# Designing a minibinder for a DUF3791 protein

The target is a DUF3791 domain-containing protein from Prevotellaceae.

Target sequence: MDKIRYINMCITQFGKAFGMPSDMSFNYLKEHKALDFIDECYAAEHLLSLDDAIHDMLIISRRNGGTI

Starting binder sequence: MSLLELMEEFVENLQQFKKGEKGGSKKALENVLKMLEKAIKAVKNGDIDPDKIDVYIELHFYITKRILKKNAFKDEDGEELFEELDEILDELD

Backbone model:
Amino acid sequence: MDKIRYINMCITQFGKAFGMPSDMSFNYLKEHKALDFIDECYAAEHLLSLDDAIHDMLIISRRNGGTI
Amino acid sequence: MSLLELMEEFVENLQQFKKGEKGGSKKALENVLKMLEKAIKAVKNGDIDPDKIDVYIELHFYITKRILKKNAFKDEDGEELFEELDEILDELD
Repeated sequence: MDKIRYINMCITQFGKAFGMPSDMSFNYLKEHKALDFIDECYAAEHLLSLDDAIHDMLIISRRNGGTI
Repeated sequence: MSLLELMEEFVENLQQFKKGEKGGSKKALENVLKMLEKAIKAVKNGDIDPDKIDVYIELHFYITKRILKKNAFKDEDGEELFEELDEILDELD
């Protein structure tokens, strides 16, 4: 799976997990540095489960001002 | 010892361990090393908010632990890496 497809999948599945449309999920994750984190860590992160990636994005978002 | 220094030391140990691995396990280690080396560079370049450096590094150690666990390294050297990582994460608590 290439990086762009992986990141799009993370965005979509994060939105599904927290009840938001993909555009809101993208804006939330972008604003709170979670997309930068997943992009930087792609080499290892894509080897983990999607649940692991969603959890990591949630943690990094919360540390950068995220409310969910 | 700083978390960055711990990461640099772990990367060096992981590089030595990788030399003895083959196949899918070696590729997983290469992917982990690529991530960790990029993280070290990002911290050293000042790309990471100083207030967030510790959590940034901590998350990289948790990602690494999960990948090593998933690949089920069974030999004695692999278990030593896993124990080293557990000790590092315990000290972060």

All structures and binding outcomes here are predicted by computation, not measured in a laboratory.

## Step 1

Q: What happens on changing the binder's methionine 35 to leucine and lysine 38 to asparagine?

A: The variant scores below the starting design. In the binder's second helix, Met35 rests against target Cys41 and Ala44, while Lys38 touches target Glu40 and lies near the like-charged target Lys3. The variant has no reliable pose, and neither replacement can be blamed individually.

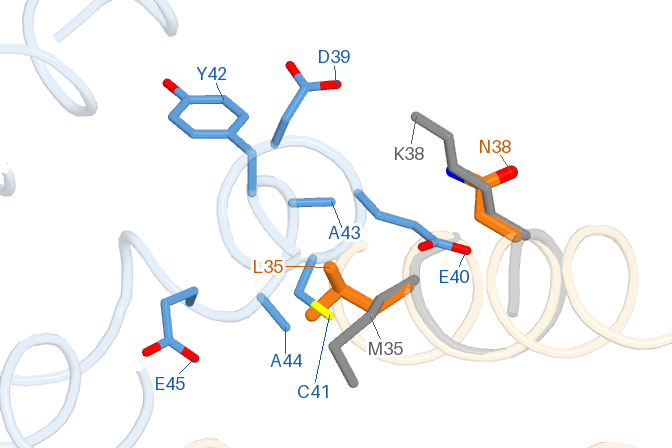
Methionine 35 to leucine and lysine 38 to asparagine, laid onto the earlier pose near target Glu40, Cys41 and Ala44, with old side chains gray, new ones orange and target residues blue. Throughout, dashed lines are the polar contacts of just the one model drawn; the text goes by what most predictions agree on, which may be fewer bonds.

## Step 2

Q: How does the binder fare with alanine 28 to valine and lysine 38 to methionine?

A: It is a poorer predicted binder than the starting design. Ala28, in the second helix, only grazes target Leu47. Methionine would remove the possible repulsion from target Lys3, but also any attraction to target Glu40. The new placement is too uncertain to interpret.

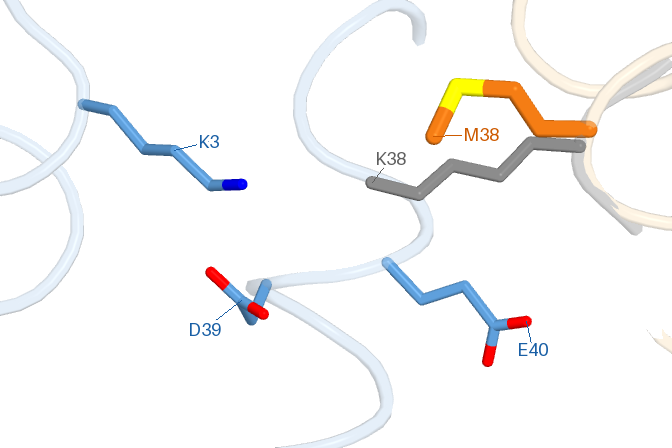
Lysine 38 to methionine, with target Lys3, Asp39 and Glu40.

## Step 3

Q: What about tyrosine 56 to phenylalanine, in the binder's third helix?

A: This scores below the starting design. Tyr56 leans on target Phe37 and hydrogen-bonds to target Glu40. Phenylalanine keeps the ring but lacks the hydroxyl, and no dependable pose emerges, suggesting that the polar contact matters.

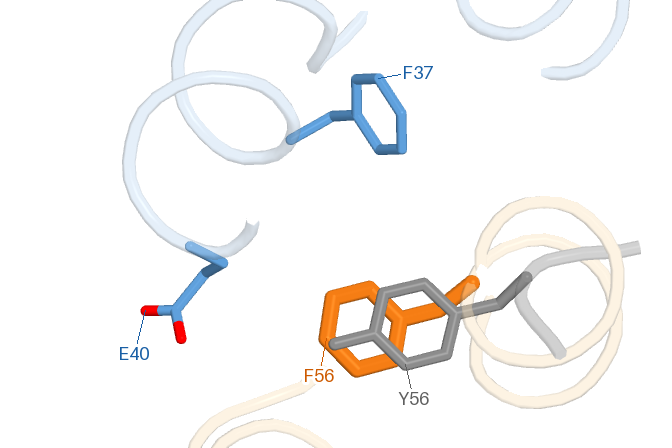
Tyrosine 56 to phenylalanine, with target Phe37 and Glu40.

## Step 4

Q: And binder tyrosine 56 to serine?

A: The result is a far better predicted binder than the starting design. Ser56 gives up the contact with target Phe37 but still hydrogen-bonds to target Glu40. Set beside phenylalanine, this suggests that a hydroxyl is useful here and a bulky ring gets in the way. This becomes the best design so far, and Ser56 is carried forward.

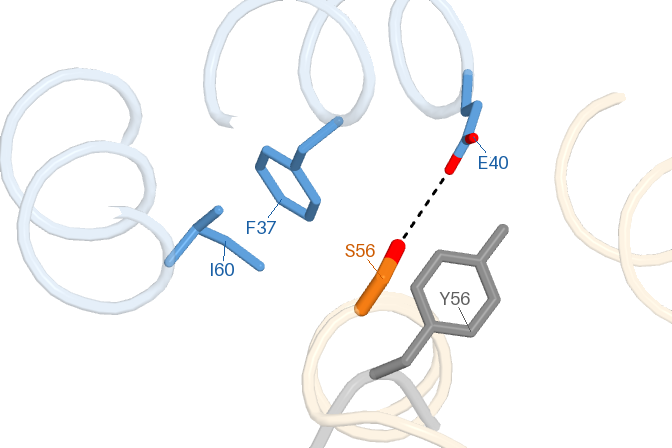
Tyrosine 56 to serine, with target Phe37, Glu40 and Ile60.

## Step 5

Q: What follows from changing binder methionine 35 to phenylalanine and aspartate 54 to asparagine?

A: The pair scores far below the best design so far, with no trustworthy pose. A rigid ring may not fit where Met35 meets target Cys41 and Ala44, whereas Asp54, in the third helix, has no consistent target contact. This step alone cannot separate their effects.

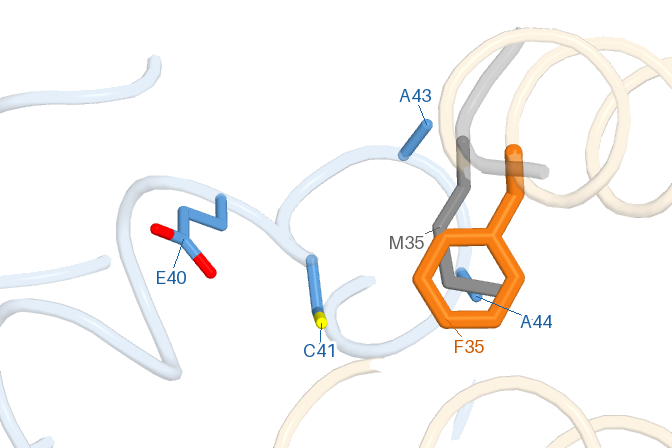
Methionine 35 to phenylalanine, with target Glu40, Cys41, Ala43 and Ala44.

## Step 6

Q: What does isoleucine 63 to proline do in the binder's third helix?

A: It makes a much poorer predicted binder than the best design so far. Ile63 sits centrally, against target Phe37, Cys41, Ala44, Glu45 and Leu48. Proline offers less nonpolar surface and cannot donate the backbone hydrogen bond a helix needs, which may explain why the complex is no longer modelled with confidence.

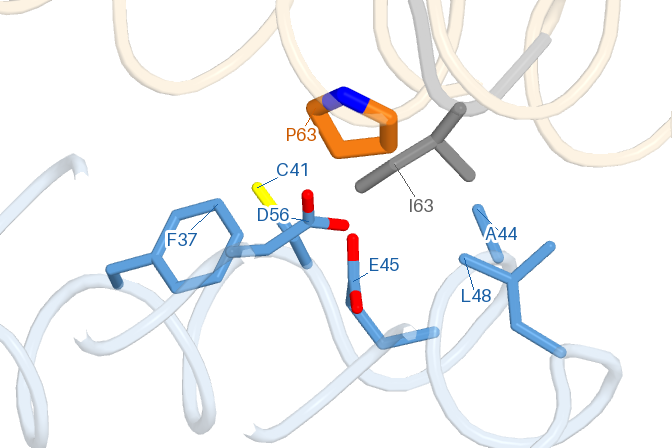
Isoleucine 63 to proline, with target Phe37, Cys41, Ala44, Glu45 and Leu48.

## Step 7

Q: How does binder aspartate 54 to asparagine fare on its own?

A: It scores below the best design so far. Neither side chain holds a steady target contact, so contacts do not explain the loss, though the missing negative charge could matter. The drop is smaller than in step 5, suggesting that Phe35 added to that one.

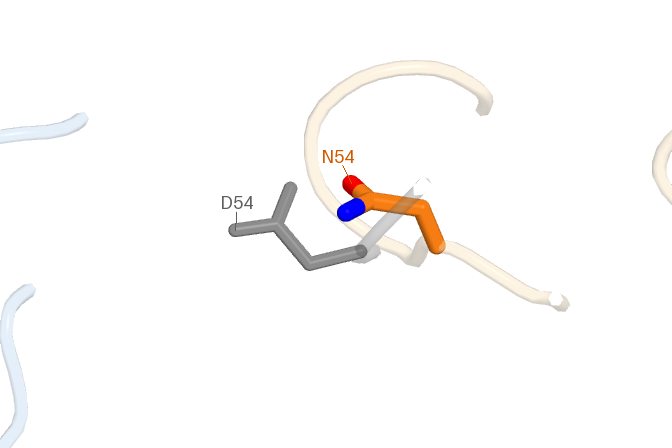
Aspartate 54 to asparagine, with no target residue close enough to draw.

## Step 8

Q: What is the effect of glutamate 21 to phenylalanine, in a binder loop?

A: The variant falls far below the best design so far. Glu21 has no lasting target contact, yet the binder's placement becomes uncertain without it. The contacts offer no reason; perhaps a greasy ring suits this loop less than a charged side chain does.

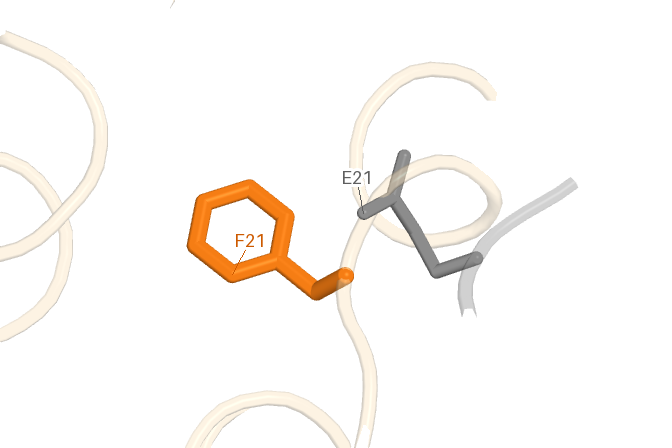
Glutamate 21 to phenylalanine, with no target residue within drawing range.

## Step 9

Q: What comes of isoleucine 67 to leucine, in the binder's third helix?

A: A poorer predicted binder than the best design so far. Both side chains touch target Ala44, Leu47 and Leu48. Elsewhere, binder Leu59 gains contact with target Asp56 and binder Arg66 packs against target Asp52, but binder Ile63 loses target Phe37. The different branching may shift the helix on this nonpolar patch.

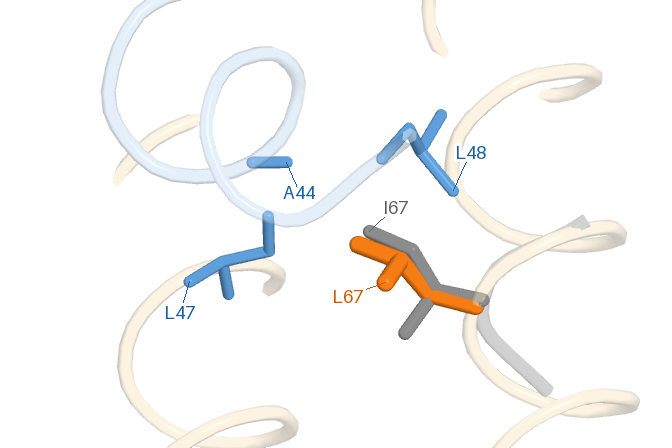
Isoleucine 67 to leucine, with target Ala44, Leu47 and Leu48.

## Step 10

Q: What if leucine 59 to lysine is combined with arginine 66 to lysine, both in the binder's third helix?

A: The combination scores far below the best design so far. Lys66 retains arginine's contact with target Leu48 and its salt bridges to target Asp52 and Asp56. Leu59 lies against target Phe37, Ile59 and Ile60; Lys59 loses Ile59, adds Cys41 and forms a salt bridge with Glu40. Binder Lys34 and Val55 also lose target Ala43 and Arg63, respectively. A charge in that nonpolar patch is a plausible cause, but the replacements are not tested separately.

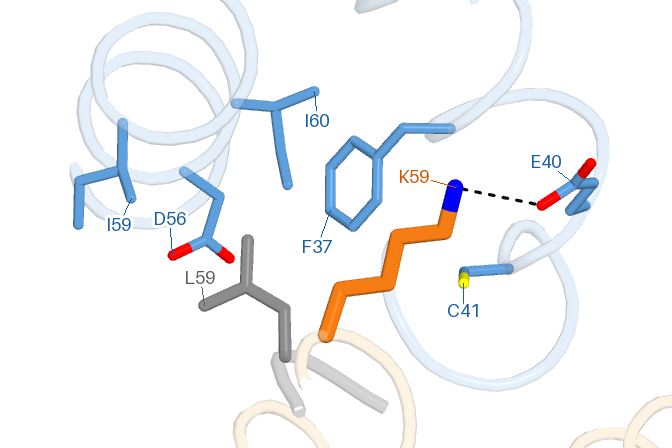
Leucine 59 to lysine, with target Phe37, Glu40, Cys41, Ile59 and Ile60.

## Step 11

Q: What happens with alanine 42 to lysine and asparagine 45 to serine, in the binder's second helix?

A: Together they score above the best design so far. Neither original residue steadily touches the target, nor does Ser45, but the long, positive Lys42 reaches target Glu40 to form a salt bridge. Binder Leu59 also gains contact with target Asp56. The bridge is a likely contributor, though its effect is not isolated. Both replacements are carried forward.

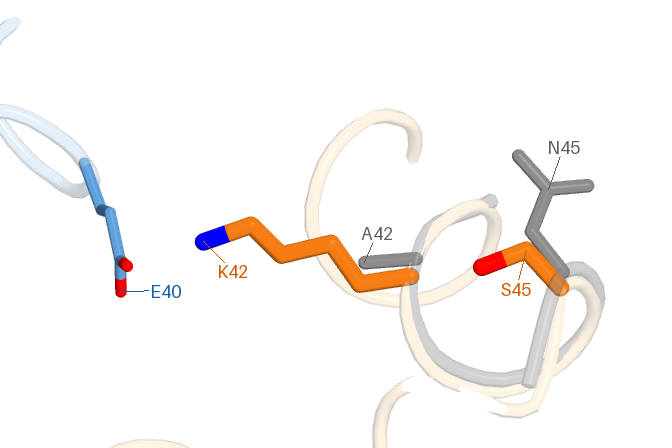
Alanine 42 to lysine and asparagine 45 to serine, with target Glu40.

## Step 12

Q: How does binder methionine 35 to tyrosine turn out?

A: It is a much poorer predicted binder than the best design so far. The flexible methionine fits against target Cys41 and Ala44, while tyrosine yields no convincing pose. Its ring is probably too bulky there.

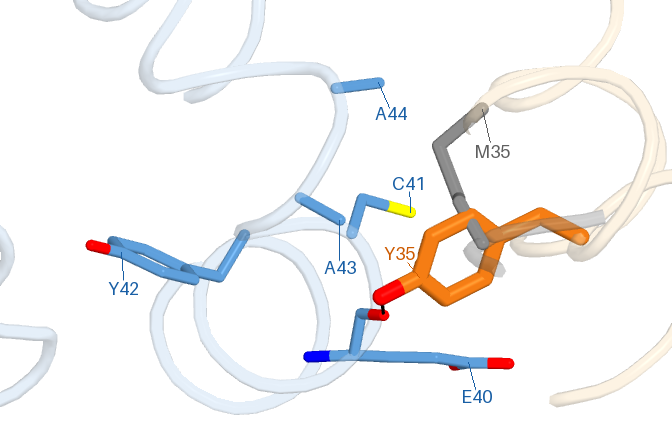
Methionine 35 to tyrosine, with target Glu40, Cys41, Ala43 and Ala44.

## Step 13

Q: What about binder methionine 35 to threonine?

A: This scores far below the best design so far. Thr35 still touches target Cys41 and Ala44 and adds a hydrogen bond to the Ala44 backbone, but binder Leu59 loses target Asp56 and binder Ile63 loses target Glu45. A short, branched, polar side chain apparently cannot fill methionine's space, even with an extra hydrogen bond.

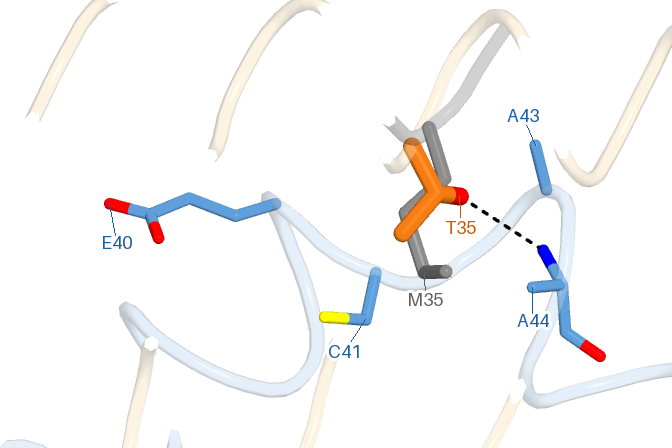
Methionine 35 to threonine, with target Glu40, Cys41, Ala43 and Ala44.

## Step 14

Q: What results from histidine 60 to tyrosine, in the binder's third helix?

A: A far poorer predicted binder than the best design so far. His60 touches target Cys41, and Tyr60 reaches target Phe37 as well. Binder Lys52 gains packing and a hydrogen bond with target Asn64, but binder Ile63 loses Cys41. The larger ring may push that central residue out of place.

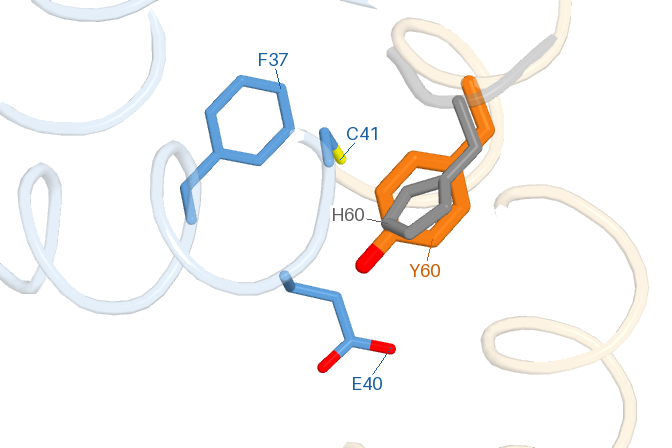
Histidine 60 to tyrosine, with target Phe37, Glu40 and Cys41.

## Step 15

Q: How does isoleucine 53 to aspartate fare, in the binder's third helix?

A: It scores above the best design so far and is carried forward. Neither residue makes steady contact with the target, so the contacts leave the gain unexplained. Aspartate is often favorable near the start of a helix, which might help here.

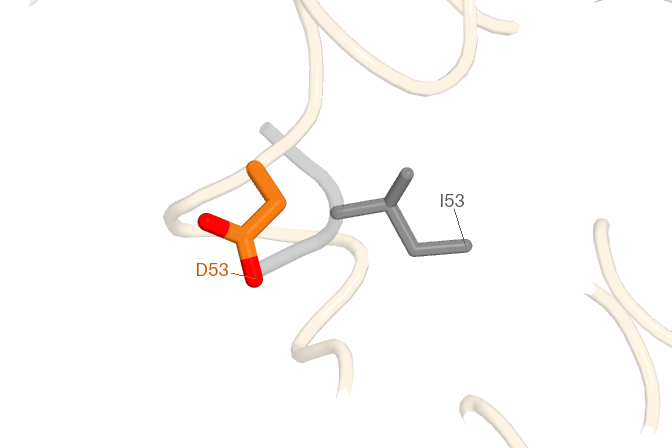
Isoleucine 53 to aspartate, with no target residue near enough to show.

## Step 16

Q: What does binder methionine 35 to phenylalanine do by itself?

A: It scores far below the best design so far. Methionine's fit against target Cys41 and Ala44 gives way to an uncertain pose. This replacement alone is enough for a large loss, probably because the ring crowds the site.

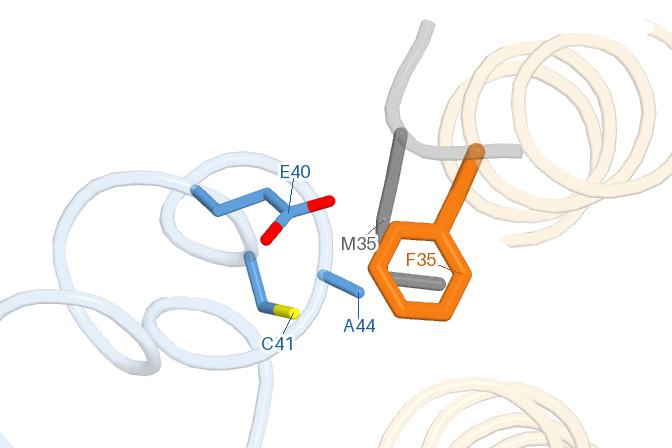
Methionine 35 to phenylalanine, with target Glu40, Cys41 and Ala44.

## Step 17

Q: And binder phenylalanine 10 to leucine together with methionine 35 to phenylalanine?

A: The pair is a much poorer predicted binder than the best design so far, without a reliable pose. Phe10, in the first helix, makes no regular target contact. Shrinking it does not offset the ring beside target Cys41 and Ala44, and its own effect remains unknown.

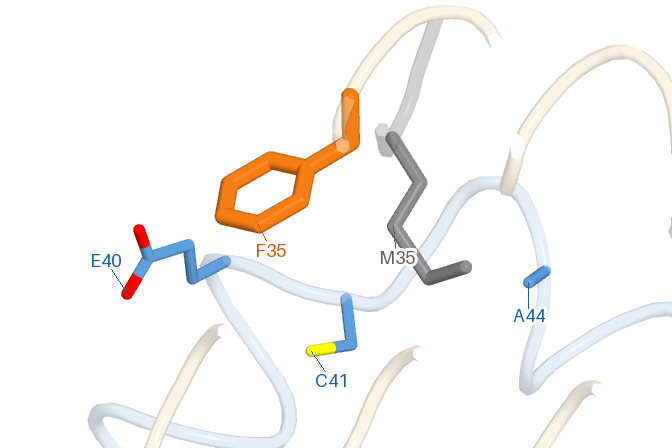
Methionine 35 to phenylalanine, shown beside target Glu40, Cys41 and Ala44.

## Step 18

Q: What happens with asparagine 31 to threonine, in the binder's second helix?

A: The variant scores far below the best design so far. Thr31 keeps asparagine's contacts with target Ala43 and Leu47 and adds Ala44. However, binder Lys34 loses Ala43, binder Ile67 loses Leu47, and binder Lys38 is no longer near target Lys3. Branching close to the backbone may disturb how both helices sit.

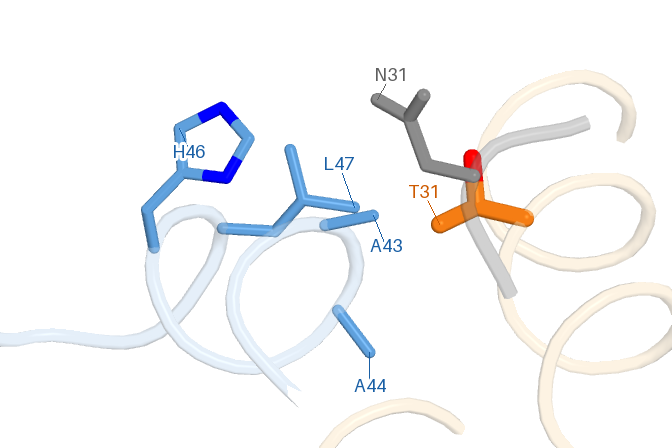
Asparagine 31 to threonine, with target Ala43, Ala44, His46 and Leu47.

## The best design and what the target wants

The overall best design comes from step 15 and carries tyrosine 56 to serine, alanine 42 to lysine, asparagine 45 to serine and isoleucine 53 to aspartate. It scores far above the starting design, and its interface is confidently predicted.

Final binder sequence: MSLLELMEEFVENLQQFKKGEKGGSKKALENVLKMLEKAIKKVKSGDIDPDKDDVSIELHFYITKRILKKNAFKDEDGEELFEELDEILDELD

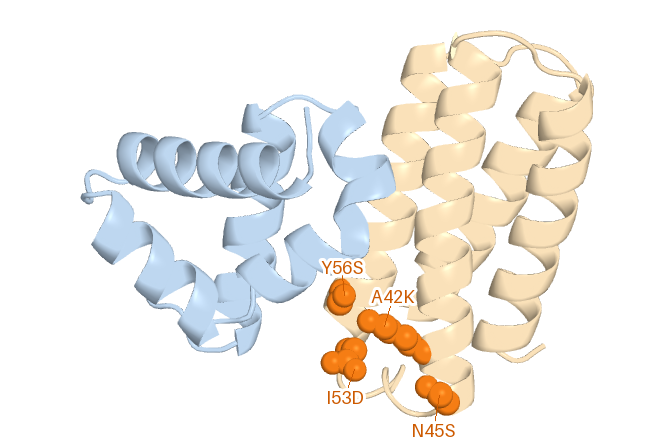
The whole final complex, with the target pale blue, the binder pale orange and side chains that differ from the start as orange spheres.

The predictions favor a closely fitted nonpolar center, supplied by the binder's second and third helices. Flexible Met35 covers target Cys41 and Ala44, while Leu59, Ile63 and Ile67 span target Phe37, Ile59, Ile60, Ala44, Leu47 and Leu48. Binder Asn31 and His60 do better than the alternatives tried.

Around that center, the predictions favor complementary charges: binder Lys42 with target Glu40, binder Arg66 with target Asp52 and Asp56, and binder Asp54 with target Arg63, a bridge seen in the final model. Binder Lys70 hydrogen-bonds to the backbone of target Leu47. Small, polar serine is preferred at binder position 56, although its hydrogen bond does not persist in the final model, and aspartate is preferred at 53.

On the binder, the predictions argue against aromatic rings at 21, 35 and 56, tyrosine at 60, threonine at 31 or 35, proline at 63, leucine at 67, asparagine at 54 and, less certainly, lysine at 59. An added contact often comes with a poorer predicted result when neighboring contacts are lost.